# A nanobody against the loops and strands of a NEDD8-like protein

The surface covered by this nanobody was a patch of loops and adjoining β-strands on ubiquitin-like protein NEDD8-like protein 1 from Dictyostelium. Nothing here comes from a binding experiment: the structures and the effects alike are predictions.

Target sequence: MLVKVSIHGQEYDLEVQPTDKIQEIKSKINELNGTPVEQIHPYIAGHAMKDGTTISDYPQIVEGSKIQVRVILKSQSDNSEKSEKSGKSEKDCILM

Starting nanobody: EVQLVESGGGLVQAGGSLRLSCVASGITISNHQLAWYRQPPGNERDWVATIHRSVIAYADSVKGRFTVSRDNAKNTLYLQMNSLEPEDTATYYCWDNWNEIWGQGTLVTVSS

In silico complex, binder last:
């Protein structure tokens, strides 16, 4: 099935199967734009999609669904902004 | 201003019915993937139902009891809840997956 992935405000069409593991989705995203797999963090409705689960474990995902992807680009920034789970000034840099 | 506003929540006896509405303003939702989620007290937000074009999906816990629909002319998403059970007690949120916005929620309390 086709889904949309949103990465840095850009949308890509991605072909996925219900049996695809989340790690395989990250690999497909890496093939699309070269983002390293370890930097790829897909979300649906604000919840992180876990490695080891499949697309079918997220039954809210249907044909044409958009999956939000957070990318942590440490190599592009000398300032690692990865504070722990506290202290972020904006509530969330996911989508402001 | 873009908003989703839920309404129709309240206190209902087990076995009863409620119809929730989610009215969109500042955007047109007619071609969007829309969803209902719910947050039971003290728990995380759980998926309830998705509607996108002709595709409708439900969580197993609500299948056969809940029906999602929309009225594009009124820019409104609906959730018909029948045969309510105490475990359906939650704040219900609508979600527009295209615009990535939540409504403010409407509380449903089902008493036995």
């Amino acid at each position: 099935m086709l889904v949309k992935v949103s990465i840095h405000g850009q949308e890509y069409d991605l072909e996925v199967q219900p049996t695809d593991k989340i790690q395989e989705i990250k690999s497909k995203i890496n093939e699309l734009n070269g983002t390293p797999v370890e930097q790829i963090h897909p979300y649906i409705a604000g919840h992180a999609m876990k490695d080891g689960t499949t697309i079918s474990d997220y039954p809210q995902i249907v044909e044409g669904s958009k999956i939000q992807v957070r990318v942590i680009l440490k190599s592009q920034s000398d300032n690692s902004e990865k504070s722990e789970k506290s202290g972020k000034s904006e509530k969330d840099c996911i989508l402001m | 201003e873009v908003q989703l506003v839920e309404s129709g929540g309240g206190l209902v006896q087990a076995g009863g019915s409620l119809r929730l509405s989610c009215v969109a303003s500042g955007i047109t939702i007619s071609n969007h993937q829309l969803a209902w989620y719910r947050q039971p007290p003290g728990n995380e937000r759980d998926w309830v139902a998705t509607i996108h074009r002709s595709v409708i999906a439900y969580a197993d816990s609500v299948k056969g009891r809940f029906t999602v629909s929309r009225d594009n002319a009124k820019n409104t998403l609906y959730l018909q809840m029948n045969s309510l059970e105490p475990e359906d007690t939650a704040t219900y949120y609508c979600w527009d997956n295209w615009n990535e916005i939540w409504g403010q929620g409407t509380l449903v309390t089902v008493s036995s």

Numbering runs sequentially along each chain and follows no antibody scheme. In the starting model, the nanobody's Y37, W95 and W102 gathered around target A45, and its W47 lay against target P59 and Q60. CDR1 and CDR2 met the target loop from Q60 to S65, while CDR3 hydrogen-bonded to target K66 and Q68. Every substitution was made in the nanobody, and each variant was compared with the parent sequence, the most favorable design up to that point.

## CDR2 and CDR3 along the target's loop and strands

A to V at position 57, together with E to F at position 100, was predicted to be beneficial. In CDR2, A57 had only grazed target P59 and V62, whereas the larger valine rested against V62. In CDR3, E100 had hydrogen-bonded to target Q68; the phenylalanine gave up that bond but spread across S6, K66 and Q68. The nanobody's H52 and V55 lost their contacts with target G64 and V62. Added nonpolar contact plausibly outweighed the losses, though this variant could not apportion the credit. Both substitutions entered the parent sequence.

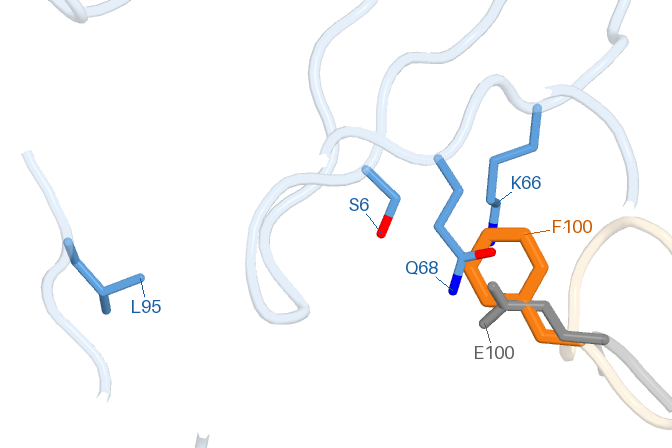
E to F at position 100, with the old side chain in gray, the new one in orange, and target S6, K66, Q68 and L95 in blue. These views use one predicted model apiece and draw its polar contacts as dashes; the text goes by what most predictions agree on, which may be fewer bonds.

T to L at position 50 with N to T at position 97 was predicted to be strongly deleterious. In the parent, T50 of CDR2 lightly touched target Q60 and V62, and N97 of CDR3 brushed I44, S65 and K66. The variant could not be placed reliably on the target, so there were no new contacts to interpret, and either substitution could have been responsible.

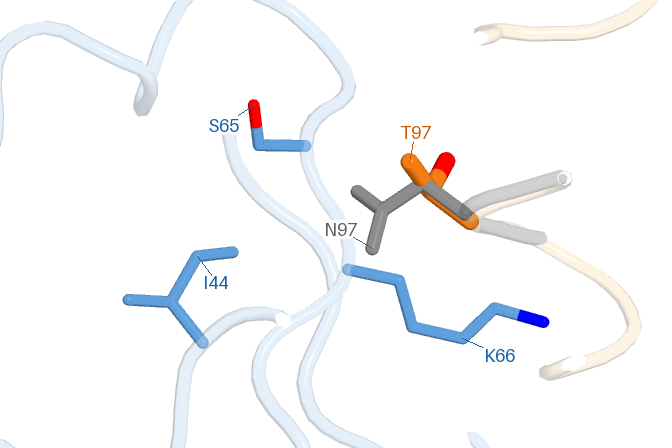
N to T at position 97, laid onto the parent's pose, beside target I44, S65 and K66.

Combining T to I at position 50 with F to D at position 100 was also predicted to be very harmful. Isoleucine added bulk near target Q60 and V62, while aspartate replaced the ring lying over S6, K66 and Q68 with a short, charged group. No dependable binding mode emerged, and nothing suggested that the nearby lysine made an acid welcome.

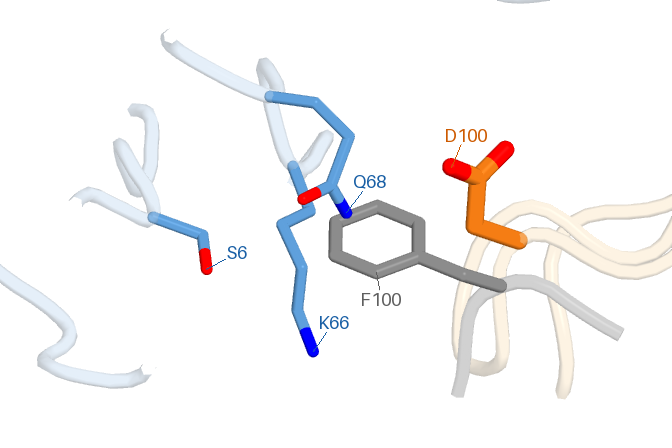
F to D at position 100, with target S6, K66 and Q68.

On its own, F to V at position 100 was predicted to be harmful. Valine kept contact with target Q68 but no longer reached S6 or K66. The nanobody's N97 came to rest against K66, while its W98 lost its packing there. Being hydrophobic was apparently not enough, and the side chain probably needed more reach.

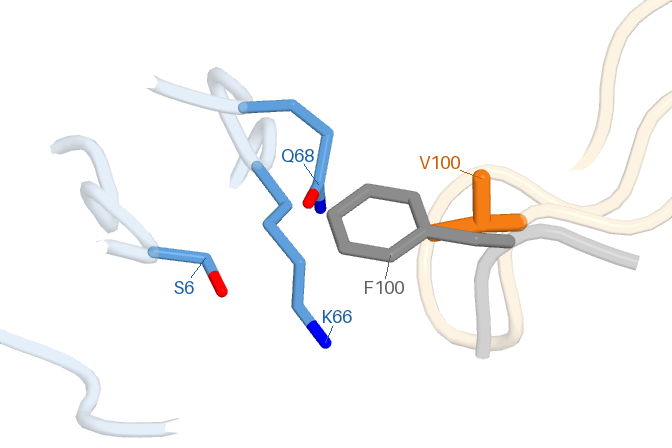
F to V at position 100, with target S6, K66 and Q68.

N to R at position 97, paired with F to L at position 100, was predicted to be severely deleterious, and the complex had no well-defined arrangement. Arginine put a long, positive side chain where asparagine had sat close to target K66, so crowding or repulsion was conceivable. Leucine removed the ring from the strand surface at the same time, leaving the cause open.

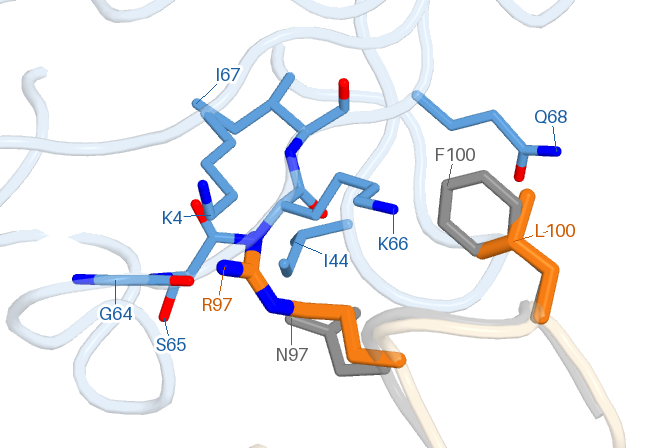
N to R at position 97 and F to L at position 100, laid onto the parent's pose, with target residues including I44, S65, K66 and Q68.

The variant with T to H at position 50 and F to Q at position 100 was predicted to be highly harmful. It brought a bulky ring toward target Q60 and V62 and a polar amide to the surface that F100 had covered. Its position on the target was too uncertain to separate the two effects.

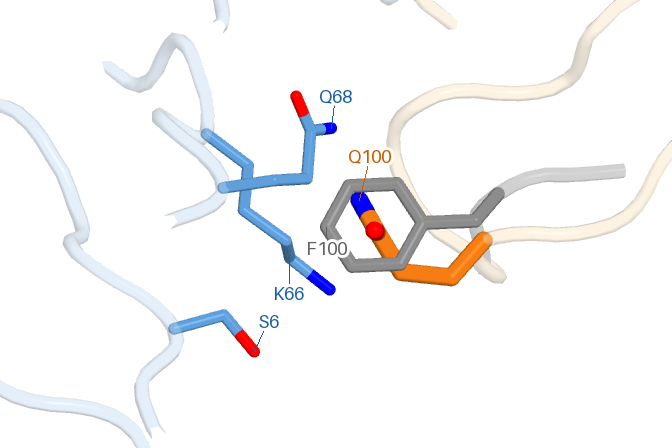
F to Q at position 100, with target S6, K66 and Q68.

F to E at position 100, which restored the starting residue, was predicted to be deleterious. Glutamate lay against target Q68 but left S6 and K66, and a new backbone hydrogen bond from the nanobody's N97 to Q68 did not compensate. Because V57 stayed in place, this comparison showed that phenylalanine itself contributed to the parent's predicted advantage.

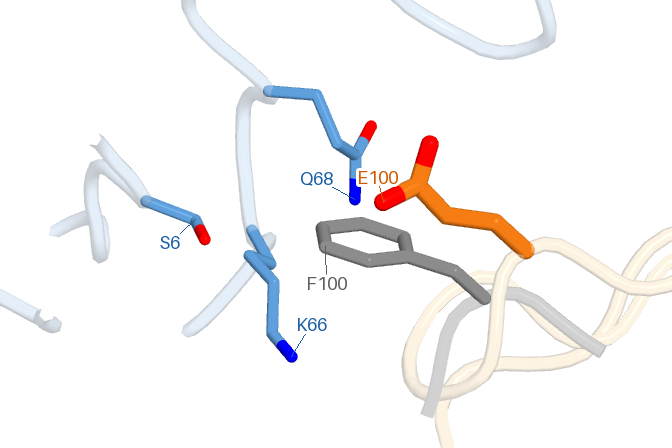
F to E at position 100, with target S6, K66 and Q68.

F to H at position 100 was predicted to be strongly harmful. Where phenylalanine had covered target S6, K66 and Q68, histidine gave no trustworthy model of the complex. A ring alone evidently did not suffice. Its polarity may have suited the site poorly, although the contacts did not explain why it fared so much worse than glutamate.

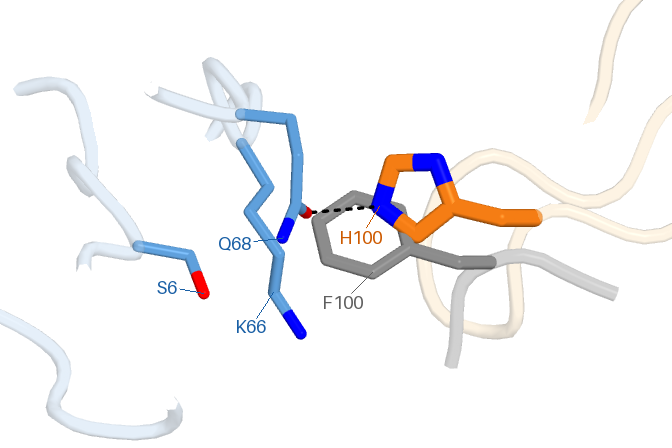
F to H at position 100, with target S6, K66 and Q68.

Together, T to I at position 50 and F to L at position 100 were predicted to be very deleterious. The first removed a hydroxyl near target Q60, and the second put an aliphatic side chain in place of the ring over the strands. Again no reliable placement resulted. Every replacement of T50 so far had been larger and had fared badly, but each had come with another substitution.

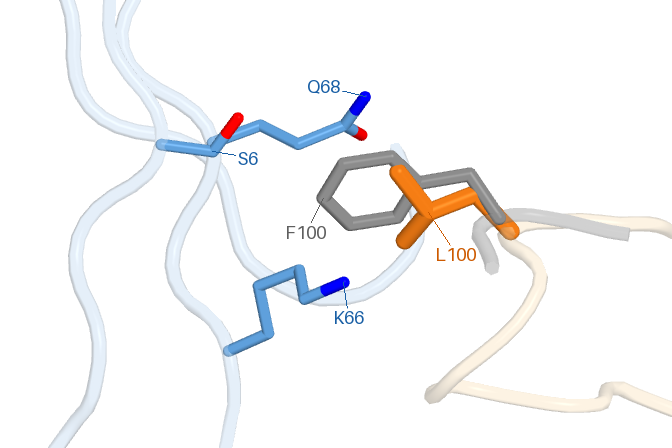
F to L at position 100, with target S6, K66 and Q68.

W to Y at position 98 with F to E at position 100 was predicted to be harmful. The nanobody's W98 had lain against target K4 and K66 and hydrogen-bonded to the backbone of G64. Tyrosine kept only the main-chain bond to K66, which does not require an indole. Glutamate again touched only Q68, and the nanobody's N97 gained a backbone bond to that residue. Since glutamate was unfavorable by itself, the cost of tyrosine remained uncertain.

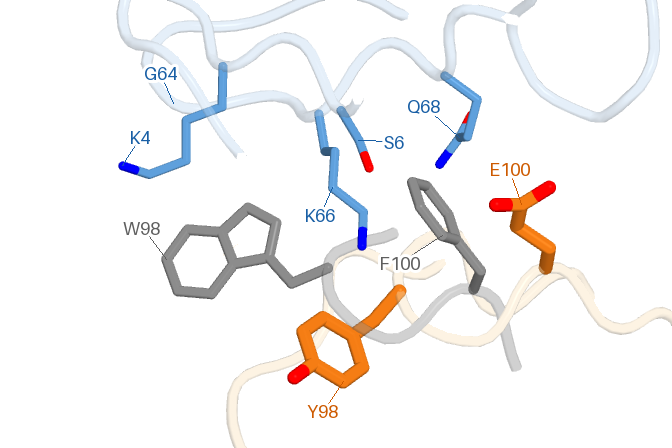
W to Y at position 98 and F to E at position 100, with target K4, S6, G64, K66 and Q68.

## Around target S65 and K66

Q to K at position 33 plus N to D at position 97 was predicted to be severely harmful. In CDR1, Q33 had hydrogen-bonded to the backbone of target E63 and to S65, against which it also rested. N97 lay lightly against the same serine and its neighbors. Two neutral amides thus became charged groups, which are costly to bury, and this may be why the variant found no convincing binding mode.

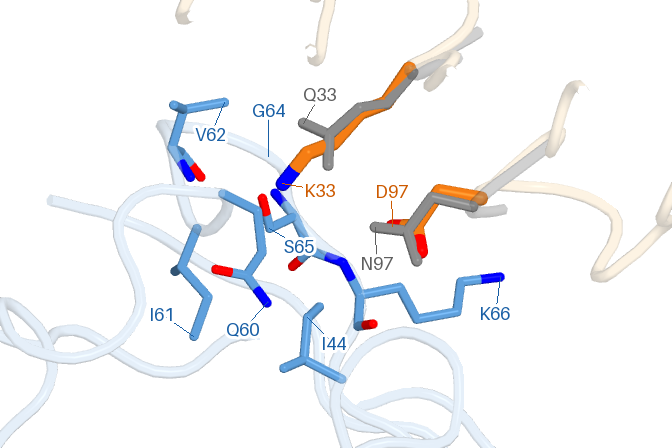
Q to K at position 33 and N to D at position 97, laid onto the parent's pose, with target residues including I44, V62, S65 and K66.

Alone, N to L at position 97 was predicted to be strongly deleterious. Asparagine had made only glancing contact with target I44, S65 and K66, yet with leucine, of similar size, the complex could not be modelled with confidence. In the starting design N97 had hydrogen-bonded to the backbone of K66, so a compact, neutral amide may matter here more than the parent's contacts implied.

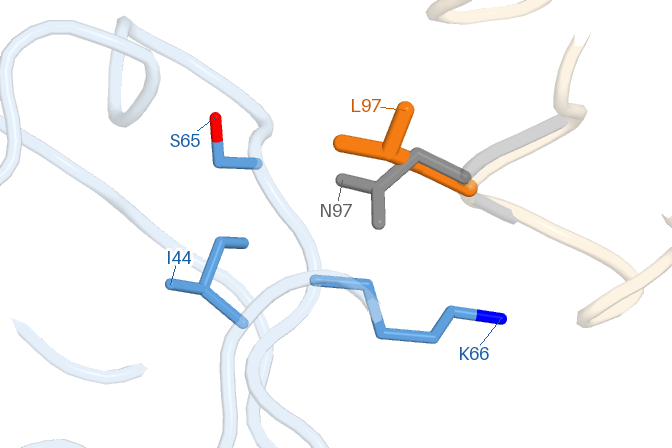
N to L at position 97, laid onto the parent's pose, beside target I44, S65 and K66.

V to T at position 55 with F to L at position 100 was predicted to be helpful. Neither residue at position 55, in CDR2, held a persistent contact with the target. Leucine lost S6 but stayed against K66 and Q68, consistent with a need for a nonpolar side chain long enough to reach the lysine. The contacts did not explain the gain, and neither substitution could claim it alone. The result did cast suspicion on R97 and I50, leucine's partners in earlier variants. T55 and L100 joined the parent sequence.

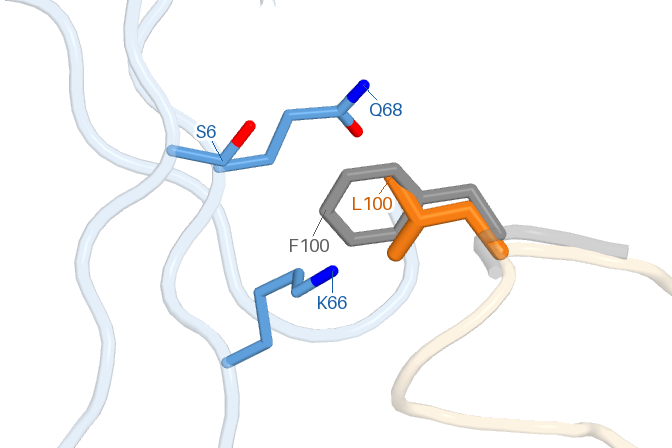
F to L at position 100, with target S6, K66 and Q68.

## CDR1 and CDR2 over the target loop

Q to N at position 33 was predicted to be beneficial. The shorter amide kept the hydrogen bond to target S65, while losing its packing there and the bond to the E63 backbone. Elsewhere on the nanobody, T50 gained a hydrogen bond to the backbone of target Q60, N97 gained one to the backbone of K66, and H52 settled against G64. Shortening the side chain may have let its neighbors seat more closely. N33 was carried forward.

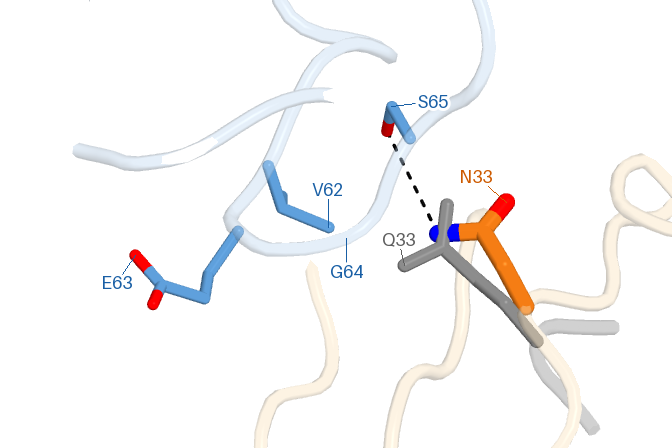
Q to N at position 33, with target V62, E63, G64 and S65.

H to Y at position 52 was predicted to be helpful. Histidine had hydrogen-bonded to the backbone of target E63 and rested on E63 and G64. Tyrosine kept the packing without the bond, while the nanobody's Y37 lost contact with target H47 and its L100 with Q68. Glycine leaves the backbone exposed, which might suit a broader ring, but the contacts alone did not account for the improvement. Y52 became part of the parent sequence.

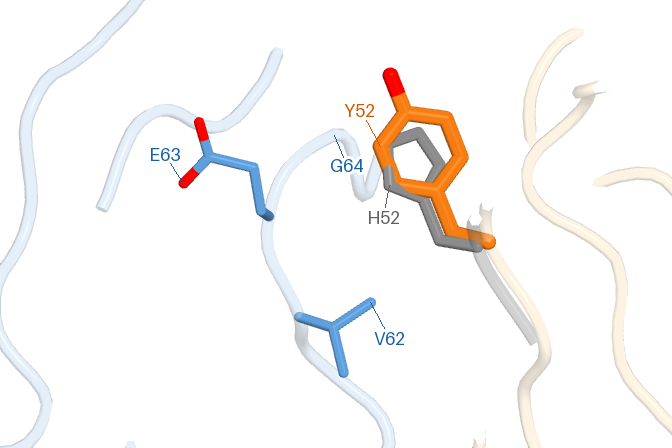
H to Y at position 52, with target V62, E63 and G64.

## CDR3 at target K66 and its neighbors

V to L at position 57 with N to P at position 97 was predicted to be very harmful, and no reliable complex was obtained. V57 had rested against target V62, and N97 had lain against K66 and bonded to its backbone. Proline cannot donate a hydrogen bond and restricts the loop's shape, making it a plausible cause, though the longer leucine could also have contributed.

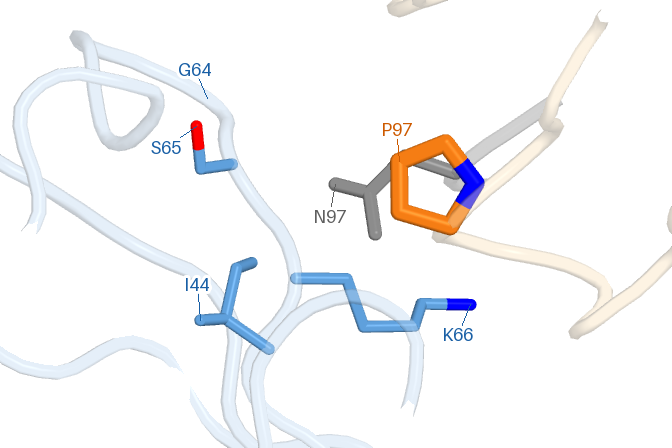
N to P at position 97, laid onto the parent's pose, beside target I44, G64, S65 and K66.

N to L at position 33 with W to D at position 98 was predicted to be strongly deleterious. Leucine touched target S65 but could not reproduce the asparagine's hydrogen bond. Aspartate only skimmed K66, losing the tryptophan's packing against K4, its bond to the G64 backbone and the main-chain bond to K66. Both positions lost interactions, so the blame could not be divided.

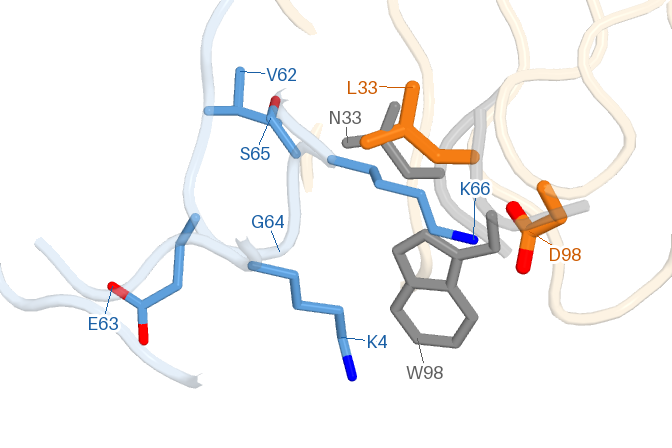
N to L at position 33 and W to D at position 98, with target residues including K4, G64, S65 and K66.

N to D at position 97 together with W to D at position 98 was predicted to be severely harmful. The parent's residues had held target K4, G64 and K66, whereas the variant had no dependable placement. Acids might seem natural partners for those lysines, but the lost packing and backbone hydrogen bonds probably mattered more than charge.

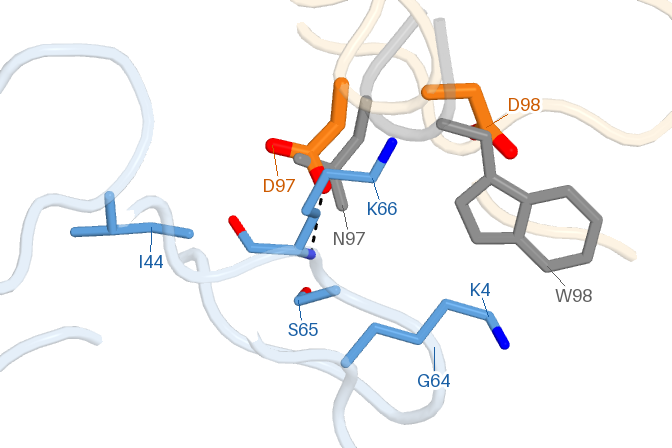
N to D at position 97 and W to D at position 98, with target K4, I44, G64, S65 and K66.

## What the target asks of a binder

The best design overall was the variant that introduced Y52. It differed from the start by Q to N at position 33, H to Y at 52, V to T at 55, A to V at 57 and E to L at 100. It was predicted to be far more favorable than the start, with a confidently modelled interface.

Final nanobody: EVQLVESGGGLVQAGGSLRLSCVASGITISNHNLAWYRQPPGNERDWVATIYRSTIVYADSVKGRFTVSRDNAKNTLYLQMNSLEPEDTATYYCWDNWNLIWGQGTLVTVSS

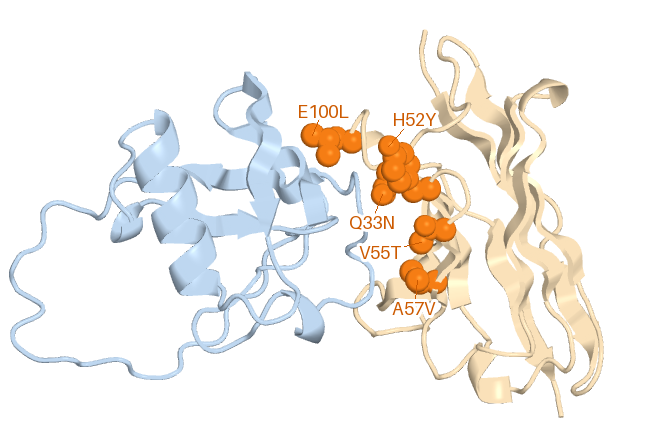
The whole final complex, with the target in pale blue, the nanobody in pale orange and the side chains that differ from the start as orange spheres.

Along the target loop, the predictions favored small, neutral hydrogen-bonding residues on the nanobody: N33 at target S65, T50 at the Q60 backbone and N97 at the K66 backbone. Around them they favored packing, with the nanobody's Y52 over target E63 and G64, T55 and V57 against V62, and W98 against K4 while bonding to G64 and K66. Position 100 did best with phenylalanine or leucine, both nonpolar and able to reach target K66.

The nanobody's Y37, W95 and W102 around target A45, its W47 against P59 and Q60, and the backbone bond from its R45 to target H47 completed the interface, although none was tested by substitution.

The predictions argued against valine, glutamate or histidine at position 100 and against replacing N97. Less directly, since these changes always came in pairs, they disfavored enlarging T50, giving up the amide at position 33, and trading W98 for an acid to meet the target's lysines.